The target is a conserved domain protein from Ruminococcus: MIIGDPYRFSVIFDRVEEWNEIENVNNGFFALCLDGKIFPKYMINAIIETSLHDVLSVLKAIPEDGDMFCLETEVCFKTIYDRVFPDDYDADDDYRYLLSPYALTDENCFIFILKNRDKVRIMGAELKYDIENSTHIFDDAEISVVELTENDIQQIIDKIEVYTH

The starting binder, 83 residues long: NRRERFEKQFAEFIESLFEAFFENLEERFEKFIEELEESGDGEDVEEITKEFIEQVMKSFEEFLQRILSLLEDLEELYEEYRR

Structure prediction before any mutation:
Amino acid sequence: MIIGDPYRFSVIFDRVEEWNEIENVNNGFFALCLDGKIFPKYMINAIIETSLHDVLSVLKAIPEDGDMFCLETEVCFKTIYDRVFPDDYDADDDYRYLLSPYALTDENCFIFILKNRDKVRIMGAELKYDIENSTHIFDDAEISVVELTENDIQQIIDKIEVYTH
Amino acid sequence: NRRERFEKQFAEFIESLFEAFFENLEERFEKFIEELEESGDGEDVEEITKEFIEQVMKSFEEFLQRILSLLEDLEELYEEYRR
Repeated sequence: MIIGDPYRFSVIFDRVEEWNEIENVNNGFFALCLDGKIFPKYMINAIIETSLHDVLSVLKAIPEDGDMFCLETEVCFKTIYDRVFPDDYDADDDYRYLLSPYALTDENCFIFILKNRDKVRIMGAELKYDIENSTHIFDDAEISVVELTENDIQQIIDKIEVYTH
Repeated sequence: NRRERFEKQFAEFIESLFEAFFENLEERFEKFIEELEESGDGEDVEEITKEFIEQVMKSFEEFLQRILSLLEDLEELYEEYRR
């Protein structure tokens, strides 16, 4: 199933229940697509209901952040990443911006969402991982950016809810 | 060129779905062989084999329906763009 416009923003998924037979609760394939790019570029086995629920929860509560929205794309992306995944043990994670479910972030695919009034921005990148320093690399990241309206987001929410019910 | 990028990545994504299906099928085939070895009786072989073949055929049909559903969704999007 493809919900939304893959050249802007869409969700690609279906259940394959026989995939959970091997002590694994993963029961289908899941990807996010933005700007005609699929994240991750190959299928991953995921828990479909959890992945859809997580995406739906974020789409229903998009953070309003005009200051962040005005930043240059690479700066905006890195700043959100640091807010979602702070290095400081005592800092609170801010998952309101995190559109990519765990299955995608586990594949180093990071997709963030925010709004400024009626403009919604989604930004996504596959980041390289530096094993020696246990950090992600941003310097050469290709960041995909799309803008939608709140009405466009509501249409995607509605279609996901039809599937889940 | 977003269309060309997407079509290439979507084809690769579909290929990865088939790879995952066949990897799962290999695991089920190994379990089928183990079941045959445990039976130890030639009469059980026919029944076990029939059940395995039926499960594989049903699985493959359901998988192909999921692939066709993705392709249908994509075709509908392209028809909207042509208007």

Two binder helices lie across a site where nonpolar target residues, including Ile2, Phe29, Ile38 and Met43, sit alongside acidic ones such as Asp14, Glu18 and Asp35. Every structure and outcome here is computed from models, not measured. We make each variant from the parent sequence, our best binder so far, and compare the two.

## Variant 1

We change Phe13 to Val, Ser59 to Ala and Phe63 to Tyr. Phe13 nestles among the target's Ile12, Phe29, Ala31, Ile38, Tyr42 and Met43; Ser59 hydrogen-bonds to its Glu18, and Phe63 grazes its Trp19.

Afterward, predicted affinity is far lower, and no reliable complex emerges. Valine may be too small for that nonpolar patch, though any of the three could contribute.

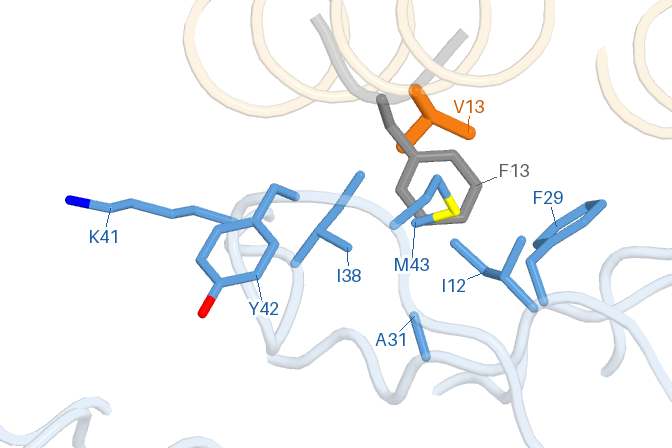
Phe13 to Val near Phe29, Ile38 and Met43, with the old side chain gray, the new one orange and target residues blue. These views use one predicted model apiece and draw its polar contacts as dashes; the text follows the consensus of the predictions, so the two can differ.

## Variant 2

Next come Gln9 to Phe, Phe13 to Tyr and Leu74 to Ser. Gln9 hydrogen-bonds to the backbone of target Ile38, Phe13 fills the patch we just saw, and Leu74 brushes target Ile2.

The short version: much worse predicted binding, with no dependable placement. Phenylalanine cannot make glutamine's hydrogen bond, which is one possible cause.

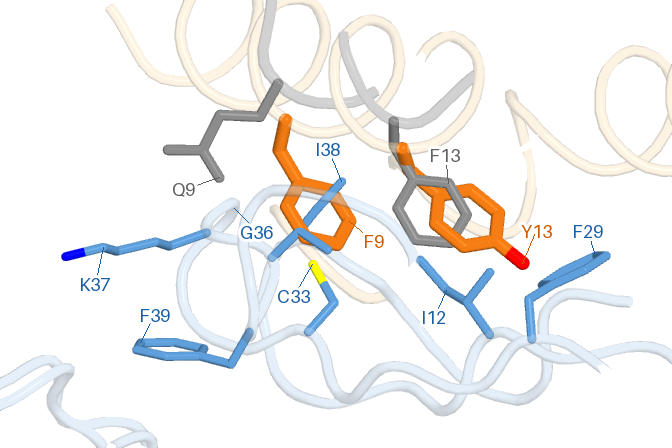
Phe13 to Tyr and Gln9 to Phe, overlaid on the parent's pose near target Phe29, Lys37 and Ile38.

## Variant 3

Now take Phe6 to Tyr and Tyr78 to His. Phe6 lies against the target's Pro6, Tyr7, Cys33, Gly36 and Ile38, while Tyr78 touches and hydrogen-bonds to its Tyr7.

The modeled grip neither tightens nor loosens appreciably. Tyr6 keeps the same partners and His78 keeps the hydrogen bond, so these similar rings seem adequate substitutes. The parent stays.

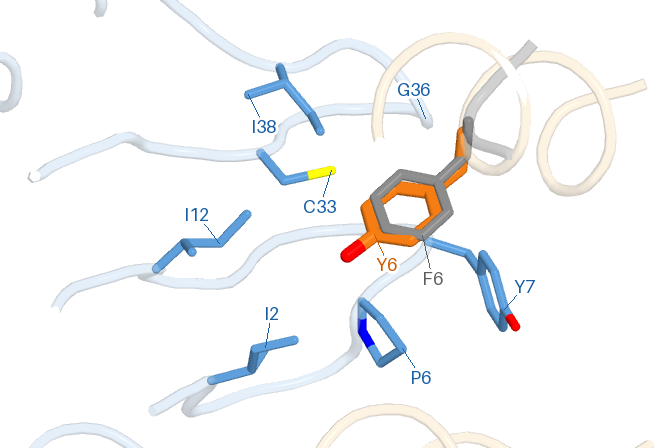
Phe6 to Tyr beside target Pro6, Tyr7 and Ile38.

## Variant 4

Here we have Phe6 to Asn, Glu62 to Lys and Arg66 to Leu. Phe6 covers the patch around target Pro6, Glu62 sits near the like-charged target Glu18, and Arg66 hydrogen-bonds to the backbone of target Arg15.

Set against the parent, its predicted binding is far inferior, and the model cannot place it convincingly. Losing the ring and the arginine may outweigh any relief of charge repulsion.

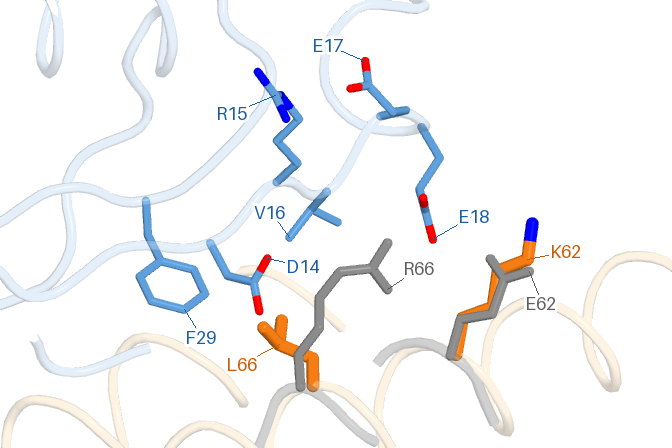
Arg66 to Leu and Glu62 to Lys, overlaid on the parent's pose near target Asp14, Arg15 and Glu18.

## Variant 5

We try Ser16 to Met and Asp73 to Ala. Each original residue hydrogen-bonds to the target's backbone, Ser16 at Met43 and Asp73 at Ile2.

Our screen predicts greatly weakened binding, without a trustworthy structure. Both positions may need their short polar side chains.

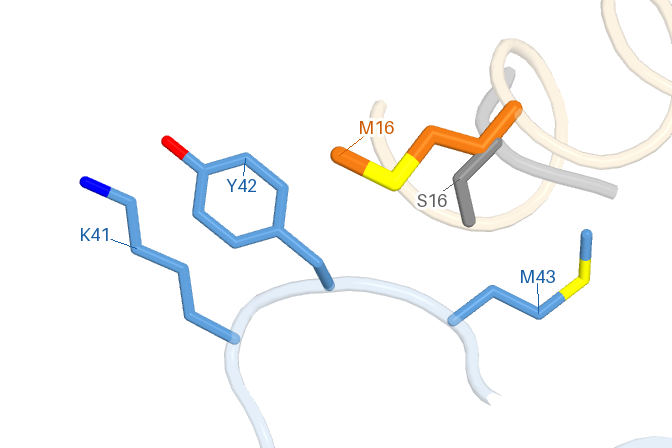
Ser16 to Met beside target Tyr42 and Met43.

## Variant 6

This time it is Arg5 to Asn, Ser16 to Trp and Phe21 to Val. Arg5 forms a salt bridge with target Asp35, Ser16 sits against target Tyr42 and Met43, and Phe21 skims target Trp19.

After these changes, computed affinity is much lower, and the binder's position is uncertain. Asparagine has no charge to offer, and tryptophan may crowd the serine's spot.

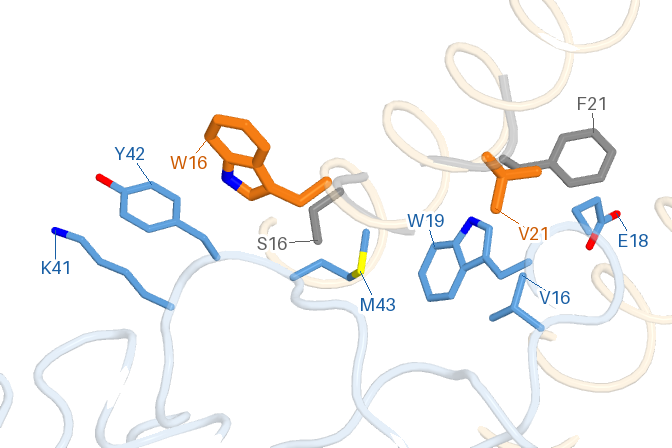
Ser16 to Trp and Phe21 to Val near target Trp19, Tyr42 and Met43.

## Variant 7

Consider Phe10 to Tyr, Arg28 to Pro and Leu74 to Arg. Phe10 rests on target Ile2 and Ile38; the other two only graze the target.

In short, binding is likely worse. Tyr10 keeps Ile2 but loses Ile38, and neither Pro28 nor Arg74 makes steady contact. The hydroxyl may suit those isoleucines poorly, and proline may disturb the first helix.

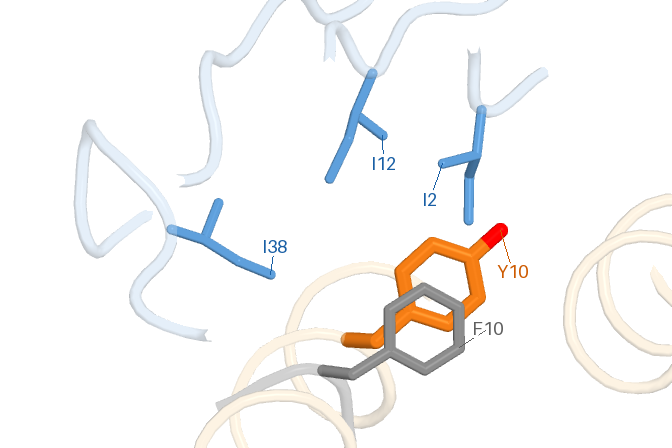
Phe10 to Tyr near target Ile2, Ile12 and Ile38.

## Variant 8

We return to the central nonpolar patch with Phe13 to Arg, and add Ser59 to Thr, where serine hydrogen-bonds to target Glu18.

The predicted grip loosens sharply. Arg13 bonds to the backbone of target Pro40, but keeps only Met43 of its former partners, and Thr59 hardly reaches Glu18. A charged, flexible chain seems a poor replacement for the ring.

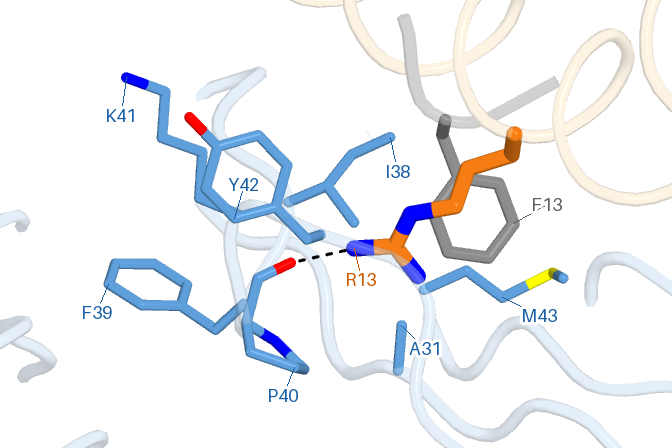
Phe13 to Arg near target Ile38, Pro40 and Met43.

## Variant 9

Our changes are Asn24 to Ile, Asp73 to Gln and Leu77 to Tyr. The originals touch the target's Trp19, Ile2 and Pro6, respectively.

Beside the parent, modeled binding proves inferior. Yet all three keep their partners and add one each: target Glu18, Met1 and Gly4. Elsewhere, binder Phe10 loses target Ile2 and binder Phe13 loses target Ile12, so the larger side chains may shift the central packing.

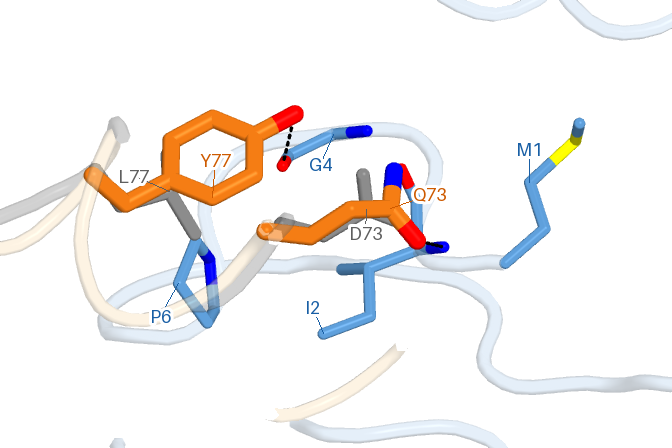
Leu77 to Tyr and Asp73 to Gln near target Met1, Ile2, Gly4 and Pro6.

## Variant 10

Next are Gln9 to Glu, Leu17 to Gln and Asp73 to Ala. Gln9 and Asp73 bond to the target's backbone, and Leu17 leans on its Phe29 and Met43.

The calculation predicts much weaker binding and finds no convincing arrangement. We have probably sacrificed both hydrogen bonds while putting a polar group against a greasy surface.

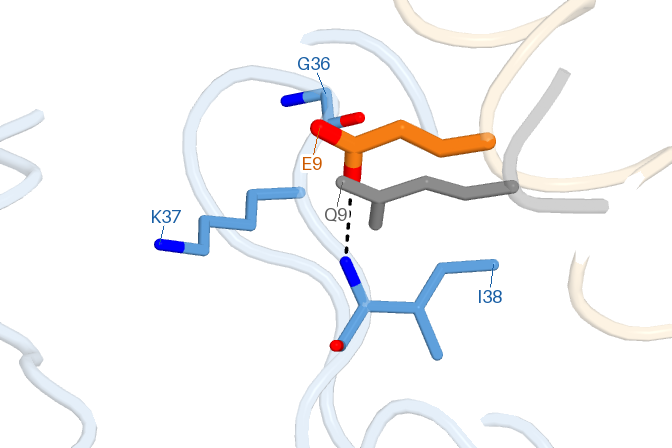
Gln9 to Glu beside target Lys37 and Ile38.

## Variant 11

Now we pair Phe13 to Tyr, in the patch around target Ile38, with Ser59 to Ile, at the hydrogen bond to target Glu18.

With this pair, predicted affinity is higher. Tyr13 retains every partner but Ile12, Ile59 lies against Glu18, and binder Arg66 gains a salt bridge to target Asp14. We cannot divide the credit, but Tyr13 is evidently tolerated, which casts suspicion on the other changes in variant 2. This becomes the parent sequence.

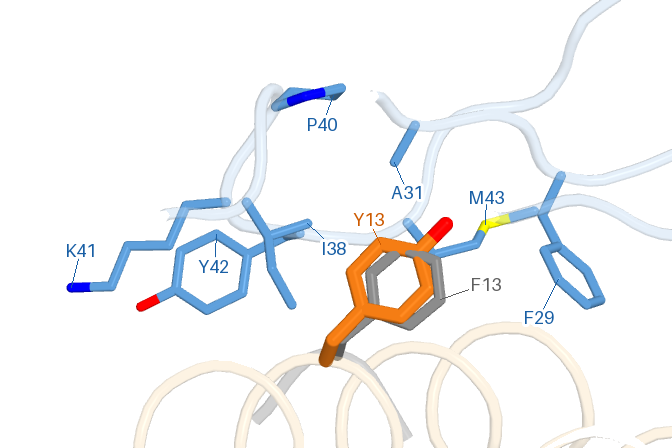
Phe13 to Tyr among target Phe29, Ile38, Tyr42 and Met43.

## Variant 12

We make Arg3 to Val, Phe21 to Asn and Asn24 to Tyr. Arg3 touches target Tyr7, Phe21 has no steady partner, and Asn24 touches target Trp19.

The short version: likely better binding. Val3 keeps Tyr7, both Asn21 and Tyr24 lie against Trp19, and they hydrogen-bond to target Trp19 and Asn45, respectively. Fuller engagement of the tryptophan plausibly helps. All three changes carry forward.

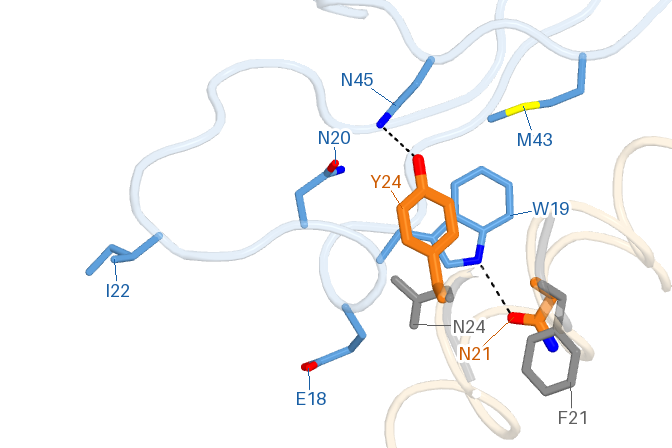
Asn24 to Tyr and Phe21 to Asn near target Trp19 and Asn45.

## Variant 13

Here are Arg5 to Glu, Phe6 to Val and Tyr81 to Lys. Arg5 pairs with target Asp35, Phe6 covers the patch around target Pro6, and Tyr81 hydrogen-bonds to target Asp5.

The computed grip loosens greatly. Glu5 loses steady contact, and Val6 reaches only target Tyr7 and Gly36. Lys81 gains a salt bridge to Asp5, apparently too little to offset the reversed charge and missing ring.

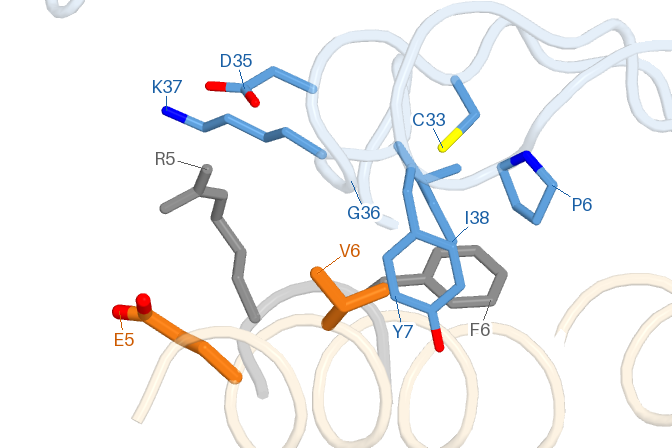
Phe6 to Val and Arg5 to Glu near target Tyr7, Asp35 and Gly36.

## Variant 14

Along the second helix we try Arg66 to Lys, Asp73 to Leu and Leu77 to Ile. Arg66 bridges to target Asp14, Asp73 bonds to the backbone of target Ile2, and Leu77 touches target Pro6.

Compared with the parent, predicted binding is far inferior, with no credible complex. Leucine cannot supply aspartate's hydrogen bond, although the two subtler changes may matter too.

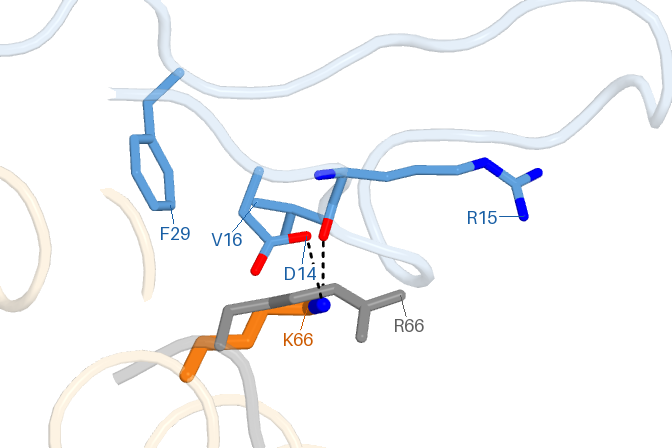
Arg66 to Lys beside target Asp14 and Arg15.

## Variant 15

Now come Arg2 to Pro, Tyr24 to Phe and Arg82 to Gly. Arg2 touches target Tyr7, Tyr24 contacts target Trp19 and Asn45, and Arg82 has no lasting partner.

Our screen predicts stronger binding. Pro2 keeps Tyr7, Gly82 just brushes it, and Phe24 keeps Trp19 while giving up the bond to Asn45. The contacts do not clearly explain the gain, though proline often suits the start of a helix. This is our new parent sequence.

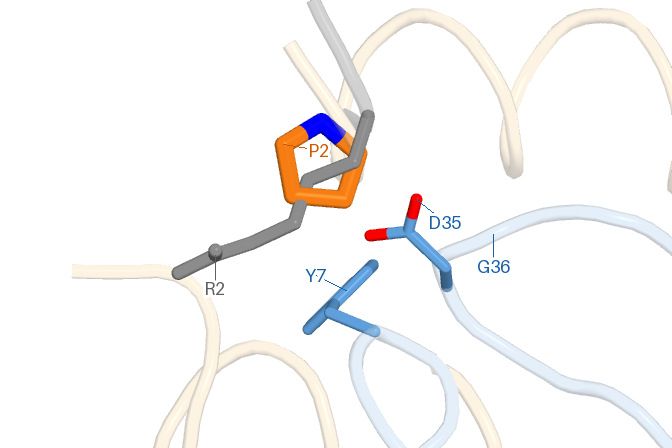
Arg2 to Pro near target Tyr7 and Asp35.

## Variant 16

We test Tyr13 to Ile, Ser16 to Ile and Arg66 to Lys. Tyr13 touches the target's Ala31, Ile38, Tyr42 and Met43; Ser16 bonds to its Met43 backbone, and Arg66 bridges to its Asp14.

Afterward, modeled affinity is far lower. Ile13 picks up target Phe29 but loses Ala31 and Tyr42, Ile16 drops the hydrogen bond, and Lys66 drops the salt bridge. Each loss could contribute.

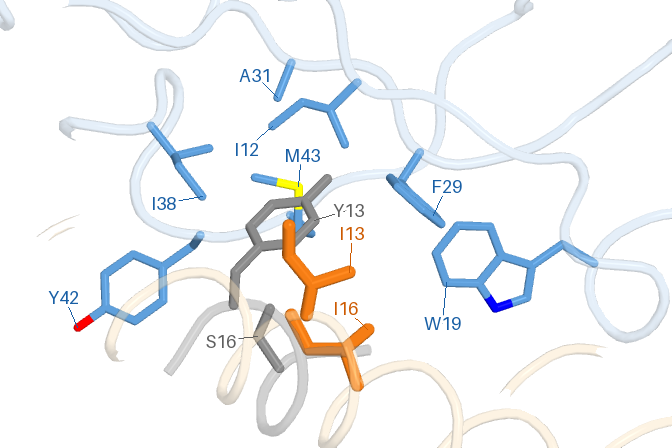
Tyr13 to Ile and Ser16 to Ile near target Phe29, Tyr42 and Met43.

## Variant 17

Take Arg66 to Lys, Leu70 to Tyr and Tyr78 to Phe. Arg66 pairs with target Asp14, Leu70 rests on target Met1 and Phe29, and Tyr78 now only grazes target Tyr7.

In brief, expect much worse binding. Tyr70 hydrogen-bonds to Asp14 and the Met1 backbone, but Lys66 again lacks the salt bridge, and binder Asn21 and Phe24 both lose target Trp19. The new bonds apparently cannot compensate.

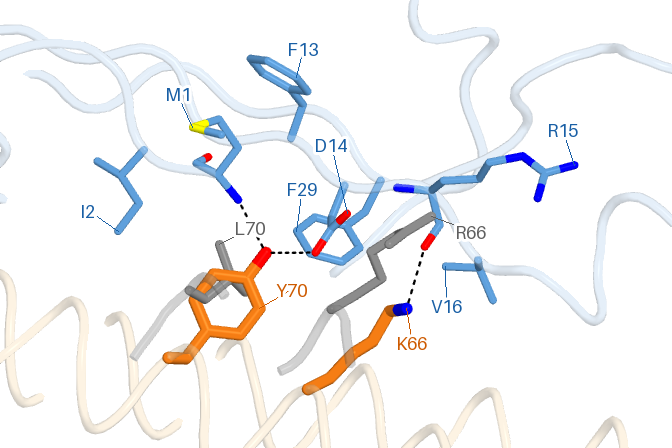
Leu70 to Tyr and Arg66 to Lys near target Met1, Asp14 and Phe29.

## What this target wants

Our best design is variant 15, which also inherits the changes of variants 11 and 12. It is predicted to bind far better than the start, with a confidently modeled interface.

Its sequence: NPVERFEKQFAEYIESLFEANFEFLEERFEKFIEELEESGDGEDVEEITKEFIEQVMKIFEEFLQRILSLLEDLEELYEEYGR

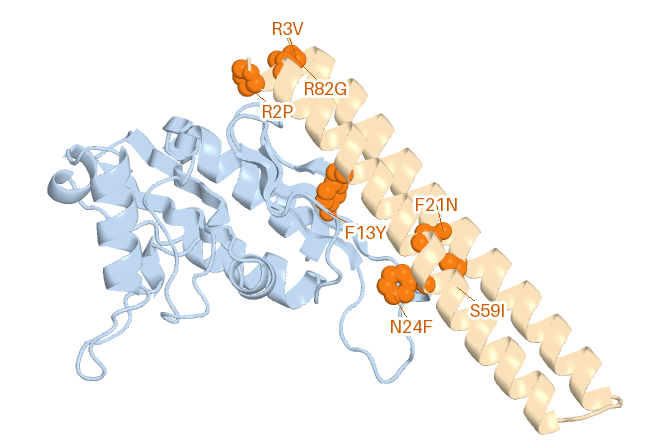
The whole final complex, with the target pale blue, the binder pale orange and side chains that differ from the start as orange spheres.

Since changes came in groups, the lessons for single positions are inferences. The predictions favor aromatic rings at binder positions 6, 10 and 13, clustered around target Ile38, with Phe or Tyr acceptable at 6 and 13. They favor leucines at 17 and 70 against target Phe29, and Asn21 with an aromatic residue at 24 against target Trp19.

Around that core, they favor Gln9, Ser16 and Asp73 for hydrogen bonds to the target's backbone, and arginines at 5 and 66 for its Asp35 and Asp14. They disfavor shrinking or charging the central rings, enlarging Ser16, replacing the backbone-bonding residues with nonpolar ones, and assuming that lysine can stand in for Arg66.